Side-chain requirements of a minibinder against an SmpA/OmlA family protein

A tryptophan on one strand of the target, an SmpA/OmlA family protein from Betaproteobacteria, is met by both helices of the 63-residue minibinder examined here. The loop between those helices lies along another target strand. All structures and outcomes below are computed, and none has been confirmed by experiment.

The target sequence is: MKQILKAAGRPLLSVLMLASLSACAGWGVGKVQPGEPEAQVRAELGAPTTVYQDGSQHLLEYQRGRMSQATHMARIDADGKLVSYEQVLTMQKFAEIKVGESNKEAVLRIVGQPHEKDYYPRTDLQAWSYGFKEGGVWDSFMTVYFDKSDIVRKMENGPDPLRDPGGGRMHHHR

The starting binder is: MSEEKRERIEKKAQKLFDKYEKILRAKFHGIVFLSTEEFLKSLKKAEKLRKKFYKKLEKILAE

The tryptophan, target W138, touches binder F17, E21 and L24 in the first helix and R50 and F53 in the second. Binder G30 and F33, in the loop, form backbone hydrogen bonds with target N157 and M155. Each variant is made from, and compared with, the best design so far, called the template. Mutations always refer to the binder.

The first variant changes the first helix with E3→V, at a position with no lasting target contact, and E10→L, where the glutamate rests against target L12. When both are introduced into the template, predicted binding holds steady. V3 stays clear of the target, while L10 meets target V15 in a shifted pose and binder L61 leaves target L16. The exchange appears to bring no net benefit, and neither mutation is kept.

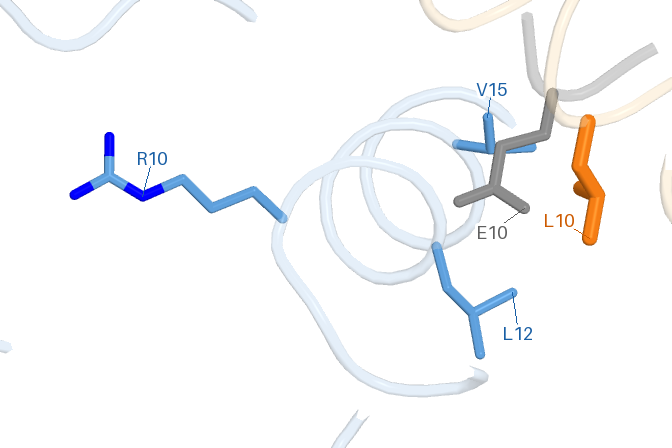
E10→L is shown near target R10, L12 and V15, with the old side chain in gray, the new one in orange and target residues in blue. The close-ups each come from a single predicted structure, whose polar contacts are dashed; the text goes by what most predictions agree on, which may be fewer bonds.

In the same helix, R6→I replaces an arginine that grazes target L12, and E10→A shortens the glutamate lying against that leucine. The pair yields a binder predicted to grip about as firmly as the template, which is retained. I6 reaches target Q3 and I4, A10 still touches target L12, and binder L61 again loses its contact. The carboxylate at position 10 seems dispensable.

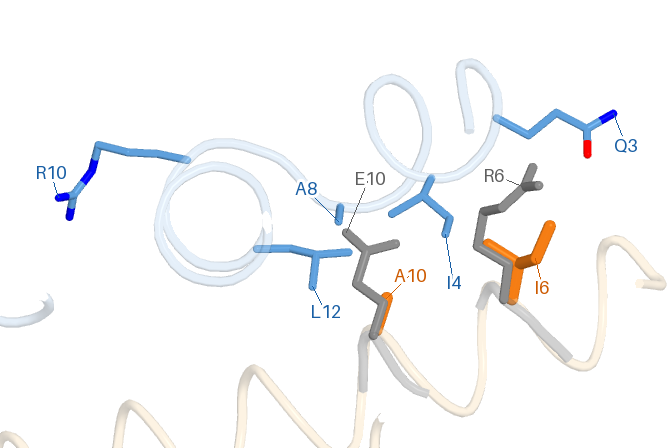
R6→I and E10→A are shown with target Q3, I4, A8, R10 and L12.

F33→N alters the loop residue that meets target M155 through both backbone bonding and packing, while L61→W enlarges the second-helix residue touching target L16. With both in place, the binder is predicted to underperform the template by a wide margin. No reliable pose emerges, so new contacts cannot be described. Losing an aromatic ring beside the methionine is a plausible cause, but the added tryptophan could also be responsible.

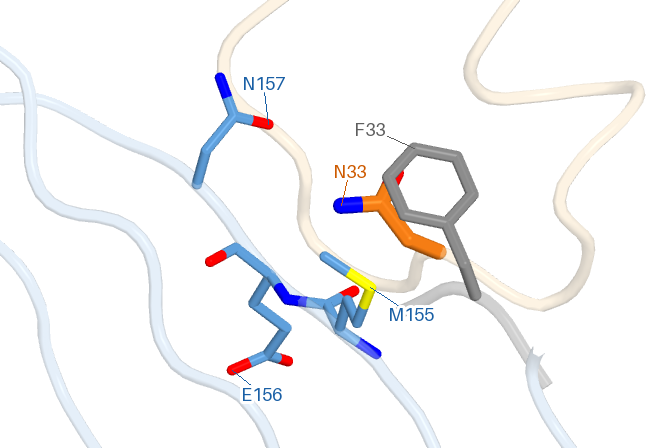
F33→N is shown with target M155, E156 and N157.

L34→Q makes a loop residue that touches target K154 polar, and F53→L removes a second-helix ring lying against target V137 and W138. When these enter the template, predicted binding declines sharply, and the binder cannot be placed with confidence. Both mutations reduce nonpolar surface at the interface, which may explain the loss, although their shares cannot be separated.

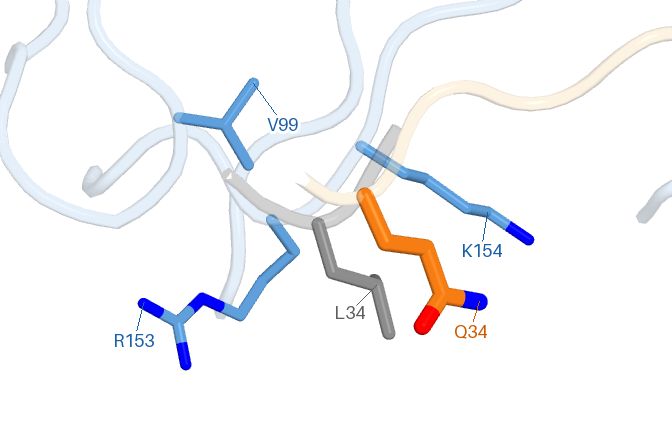
L34→Q is shown with target V99, R153 and K154.

E10→F, made alone, substitutes an aromatic ring for the glutamate beside target L12. It yields a binder expected to hold the target about as firmly as the template does, and it is not kept. The ring only brushes target L12 and L16. Since variants with leucine, alanine and phenylalanine all fare alike, position 10 probably contributes little.

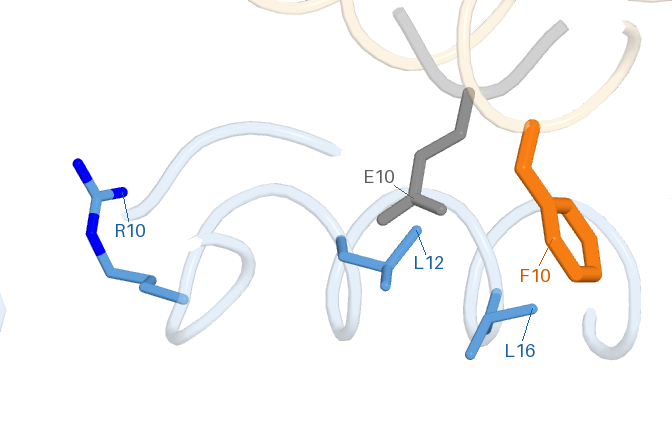
E10→F is shown with target R10, L12 and L16.

L34→Y and F53→I revisit the leucine beside target K154 and the phenylalanine against target V137 and W138. With these in place, the modelled binder underperforms the template. Y34 keeps the lysine contact, but I53 no longer engages the target. The pose shifts: binder E21 and I31 gain hydrogen bonds, while binder E10, F17 and L24 part from target L12, W138 and E134, respectively. Both variants lacking F53 lose ground, suggesting that its ring matters, though each also alters position 34.

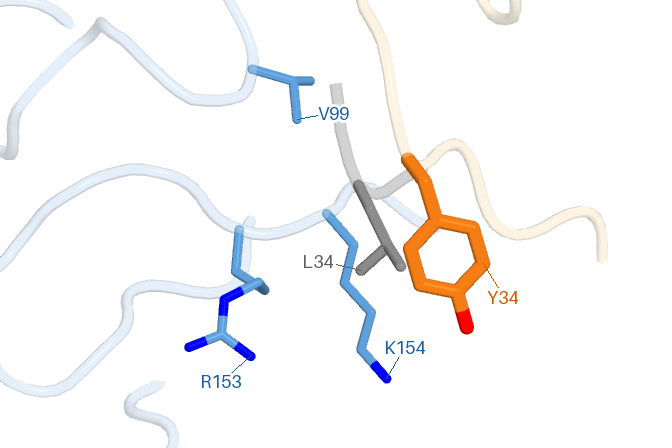
L34→Y is shown with target V99, R153 and K154.

L40→K replaces a second-helix leucine that only skims target A95. When it is introduced, predicted binding improves, and this variant becomes the template. K40 settles against target A95, although binder L61 loses target L16. Lysine may suit this peripheral position because its methylene groups can lie along the target helix while its charged tip remains in water.

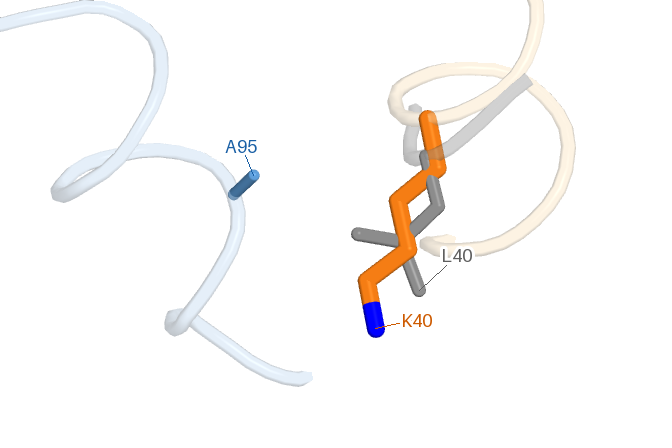
L40→K is shown with target A95.

H29→M replaces a loop histidine that hydrogen bonds to target E134 and lies against target N157, G158 and P159. It comes with Y54→L in the second helix, where the tyrosine touches target M17 and V137 and bonds to the backbone of target G135. Together they yield a binder predicted to grip less firmly than the template. In a shifted pose, M29 touches target W138, S140, G158 and P159, L54 meets target A19, and binder F17 leaves target V137 and W138. Neither new side chain reproduces the old hydrogen bond, so either could account for the decline.

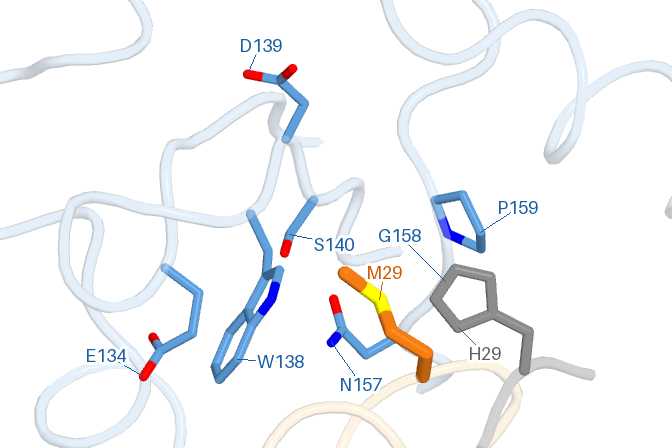
H29→M is shown with target E134, W138, S140 and N157 to P159.

H29→S puts a small hydroxyl side chain in place of the histidine spanning target E134 and N157 to P159. With serine there, the binder falls far below the template in the prediction. S29 makes only glancing contact with that strand and lacks the bond to target E134, which binder L24 also leaves. Serine is probably too short to span the site, and a new backbone bond from binder I31 to target N157 does not compensate.

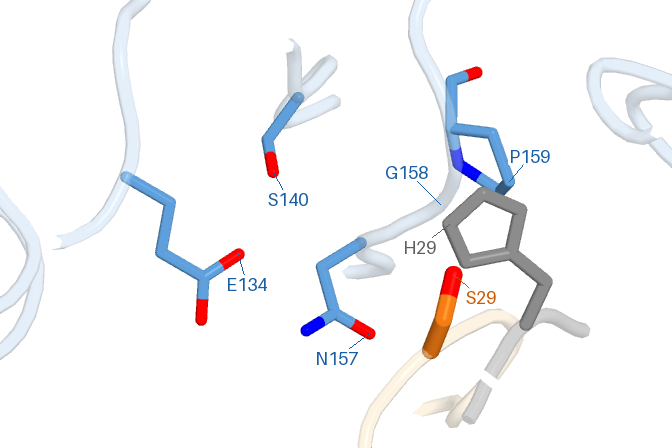
H29→S is shown with target E134, S140 and N157 to P159.

L49→A trims a second-helix leucine that has only marginal contact with target W138. When this mutation is made, computed binding declines steeply. A49 has no persistent target contact, binder L24 and H29 both lose target E134, and H29 also loses target N157. The leucine's own contact does not explain so large an effect. It may instead brace the binder's helices and thereby position other interface residues.

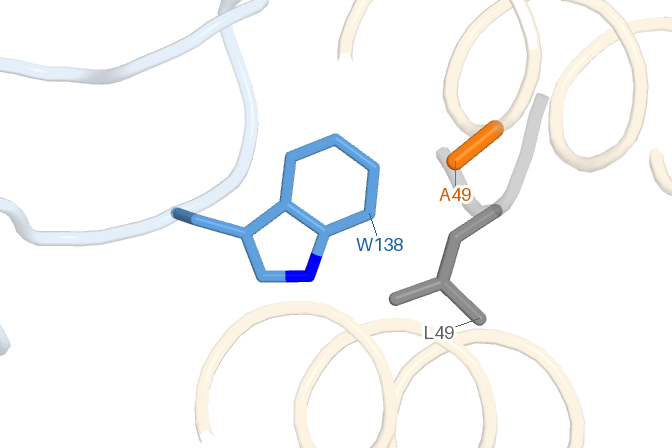
L49→A is shown with target W138.

H29→D places an acid where the histidine bonds to target E134 and covers target N157 to P159. This yields a binder predicted to grip far less firmly than the template. D29 retains only target P159, and binder L24 and F53 lose target E134 and V137, respectively. Repulsion from the target glutamate may contribute. More generally, methionine, serine and aspartate all seem to lack the histidine's combination of reach and hydrogen bonding.

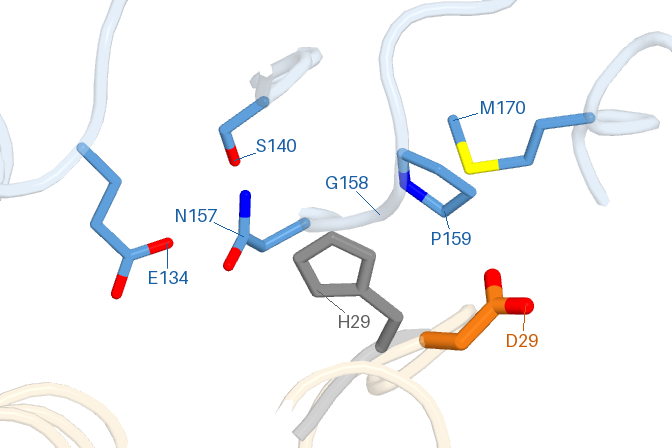
H29→D is shown with target E134, S140, N157 to P159 and M170.

F39→V shrinks a second-helix residue seated among target M91, F94, A95 and M142. With valine in place, the binder is expected to underperform the template. V39 reaches only target A95, and new contacts from binder F33 to target N157 and binder L49 to target W138 do not make up the difference. The small side chain probably leaves this hydrophobic pocket underfilled.

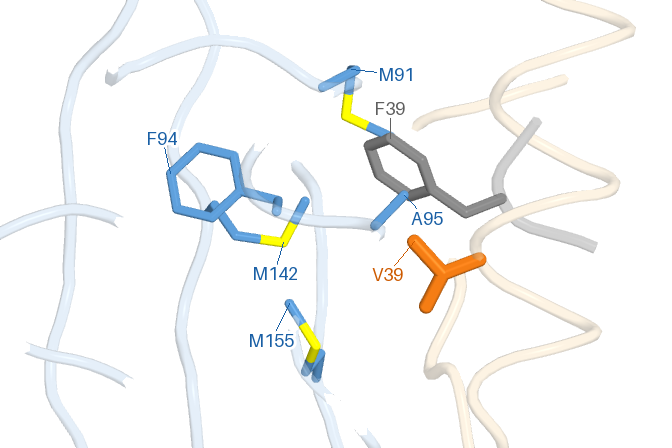
F39→V is shown with target M91, F94, A95, M142 and M155.

V32→N changes a loop valine lying against target K154 and E156, and S42→N changes a second-helix serine with no regular target contact. When both are introduced, predicted binding improves, and they join K40 in the template. N32 touches and hydrogen bonds to target K154, binder H29 gains a bond to target N157, and N42 remains off the interface. An amide plausibly suits this charged surface better than valine does, but an indirect contribution from N42 cannot be excluded.

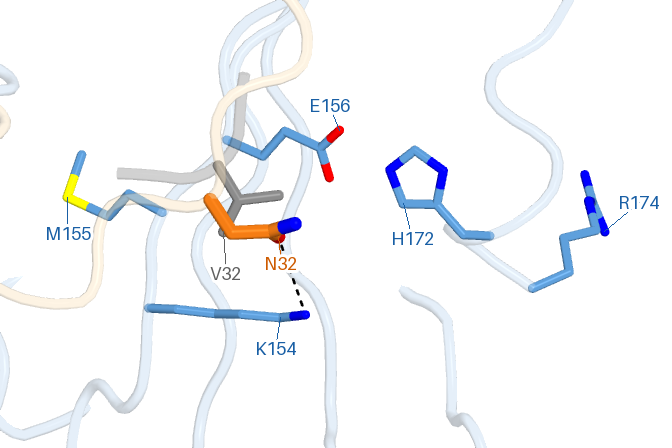
V32→N is shown with target K154, M155, E156, H172 and R174.

R25→S removes a first-helix arginine that leans on target P159 and forms a salt bridge with target D164. The resulting binder is predicted to hold the target less firmly than the template does. S25 makes no sustained contact, and binder H29 loses its bond to target N157. Serine presumably lacks both the length and the charge needed to engage the aspartate.

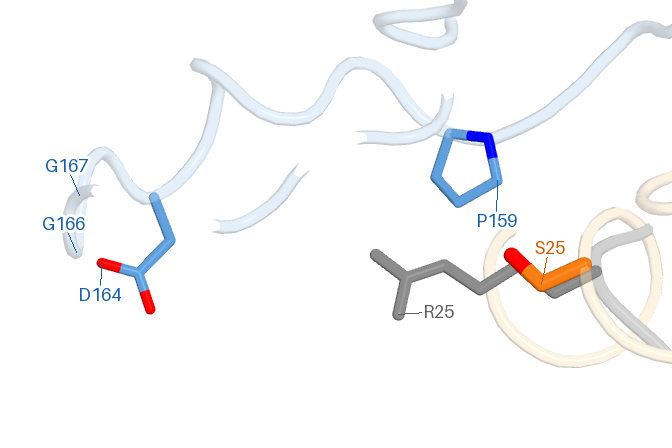
R25→S is shown with target P159, D164, G166 and G167.

G30→H adds a side chain to the loop glycine whose backbone bonds to target N157. With histidine in place, the modelled binder trails the template by a large margin. The backbone bond survives and H30 touches target P159, but the pose moves, separating binder L24 from target E134 and binder F53 from target V137. The bond between binder H29 and target N157 also breaks. Glycine may permit a loop conformation or close approach that histidine disturbs.

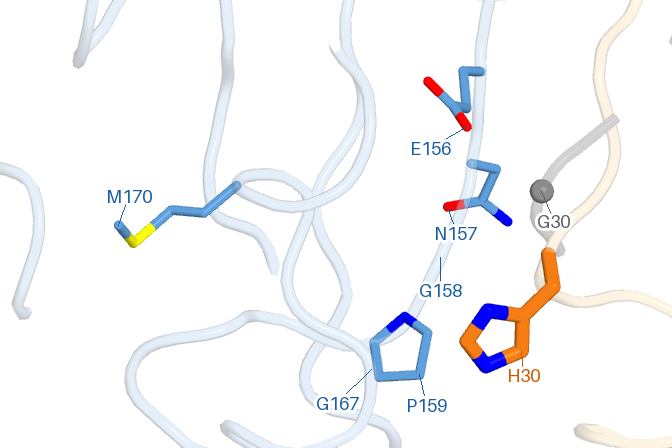
G30→H is shown with target E156 to P159, G167 and M170.

L43→R puts a charge in the second helix where leucine meets target M91. When it enters the template, predicted binding declines greatly. R43 finds no stable partner, the pose shifts, and hydrogen bonds from binder E47 to target Q92 and binder H29 to target N157 disappear. A charged group is probably costly to bury against methionine, in contrast to the presumably more exposed lysine one turn away at binder position 40.

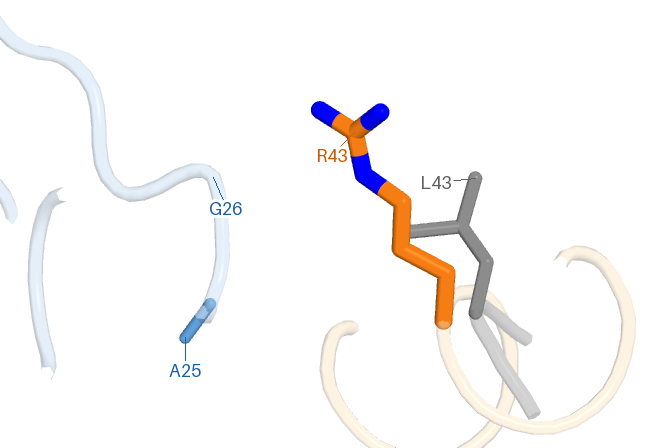
L43→R is shown with target A25 and G26, with the old binder laid onto the new pose.

R50→Y replaces a second-helix arginine lying against target G135 and W138. It yields a binder predicted to grip more firmly than the template, and the mutation is kept. Y50 preserves those contacts and also touches and hydrogen bonds to target E134. Binder Y20 now meets target W138 and binder Y54 meets target A19, although binder H29 loses its bond to target N157. Tyrosine likely fits because it offers a ring to the tryptophan and a hydroxyl to the glutamate.

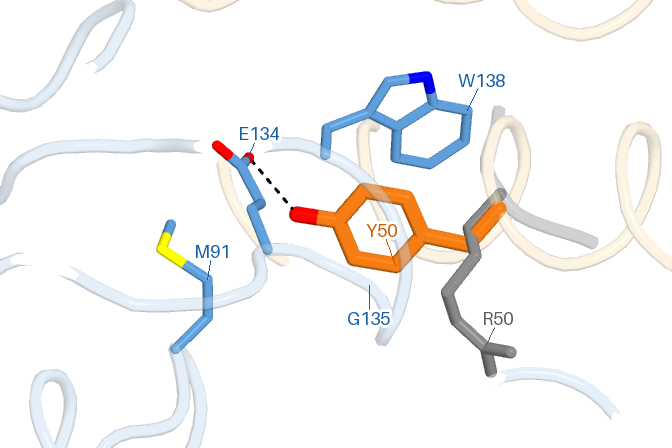
R50→Y is shown with target M91, E134, G135 and W138.

The best design overall carries V32→N, L40→K, S42→N and R50→Y. Its interface is modelled with confidence, and it is predicted to bind far better than the starting binder.

Its sequence is: MSEEKRERIEKKAQKLFDKYEKILRAKFHGINFLSTEEFKKNLKKAEKLYKKFYKKLEKILAE

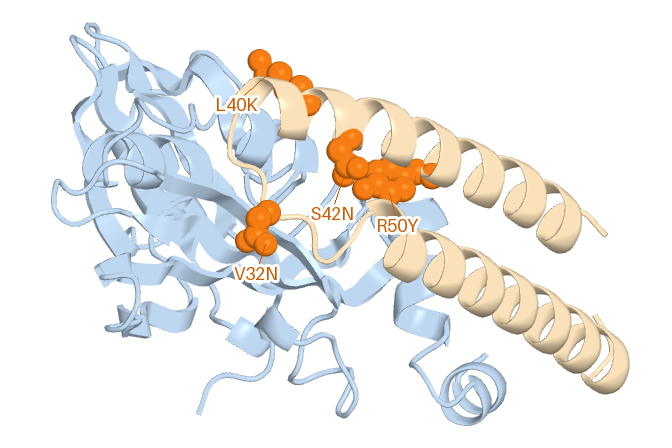
The whole final complex is shown with the target in pale blue, the binder in pale orange and side chains that differ from the start as orange spheres.

Taken together, the predictions favor a binder that engages three neighboring regions. Around target E134 and W138, they favor tyrosine at binder position 50 and a substantial hydrophobic residue, here leucine, at 49. Aromatic residues at 53 and 54 also appear useful, though that evidence comes only from paired mutations. Along target K154 to P159, they favor a backbone-bonded binder loop with histidine at 29, glycine at 30 and probably asparagine at 32, with arginine at 25 reaching target D164. Binder F33 and L34 are best retained, again on paired evidence. At the target helix bearing M91 and A95, they favor a large hydrophobic side chain at binder position 39, a nonpolar one at 43 and lysine at 40.

The changes to avoid, according to the predictions, are shrinking binder residues 25, 39 or 49, placing a short or acidic residue at 29, adding bulk at 30 and introducing charge at 43. Extra hydrophobic surface at binder positions 3, 6 and 10 is tolerated but brings no predicted gain.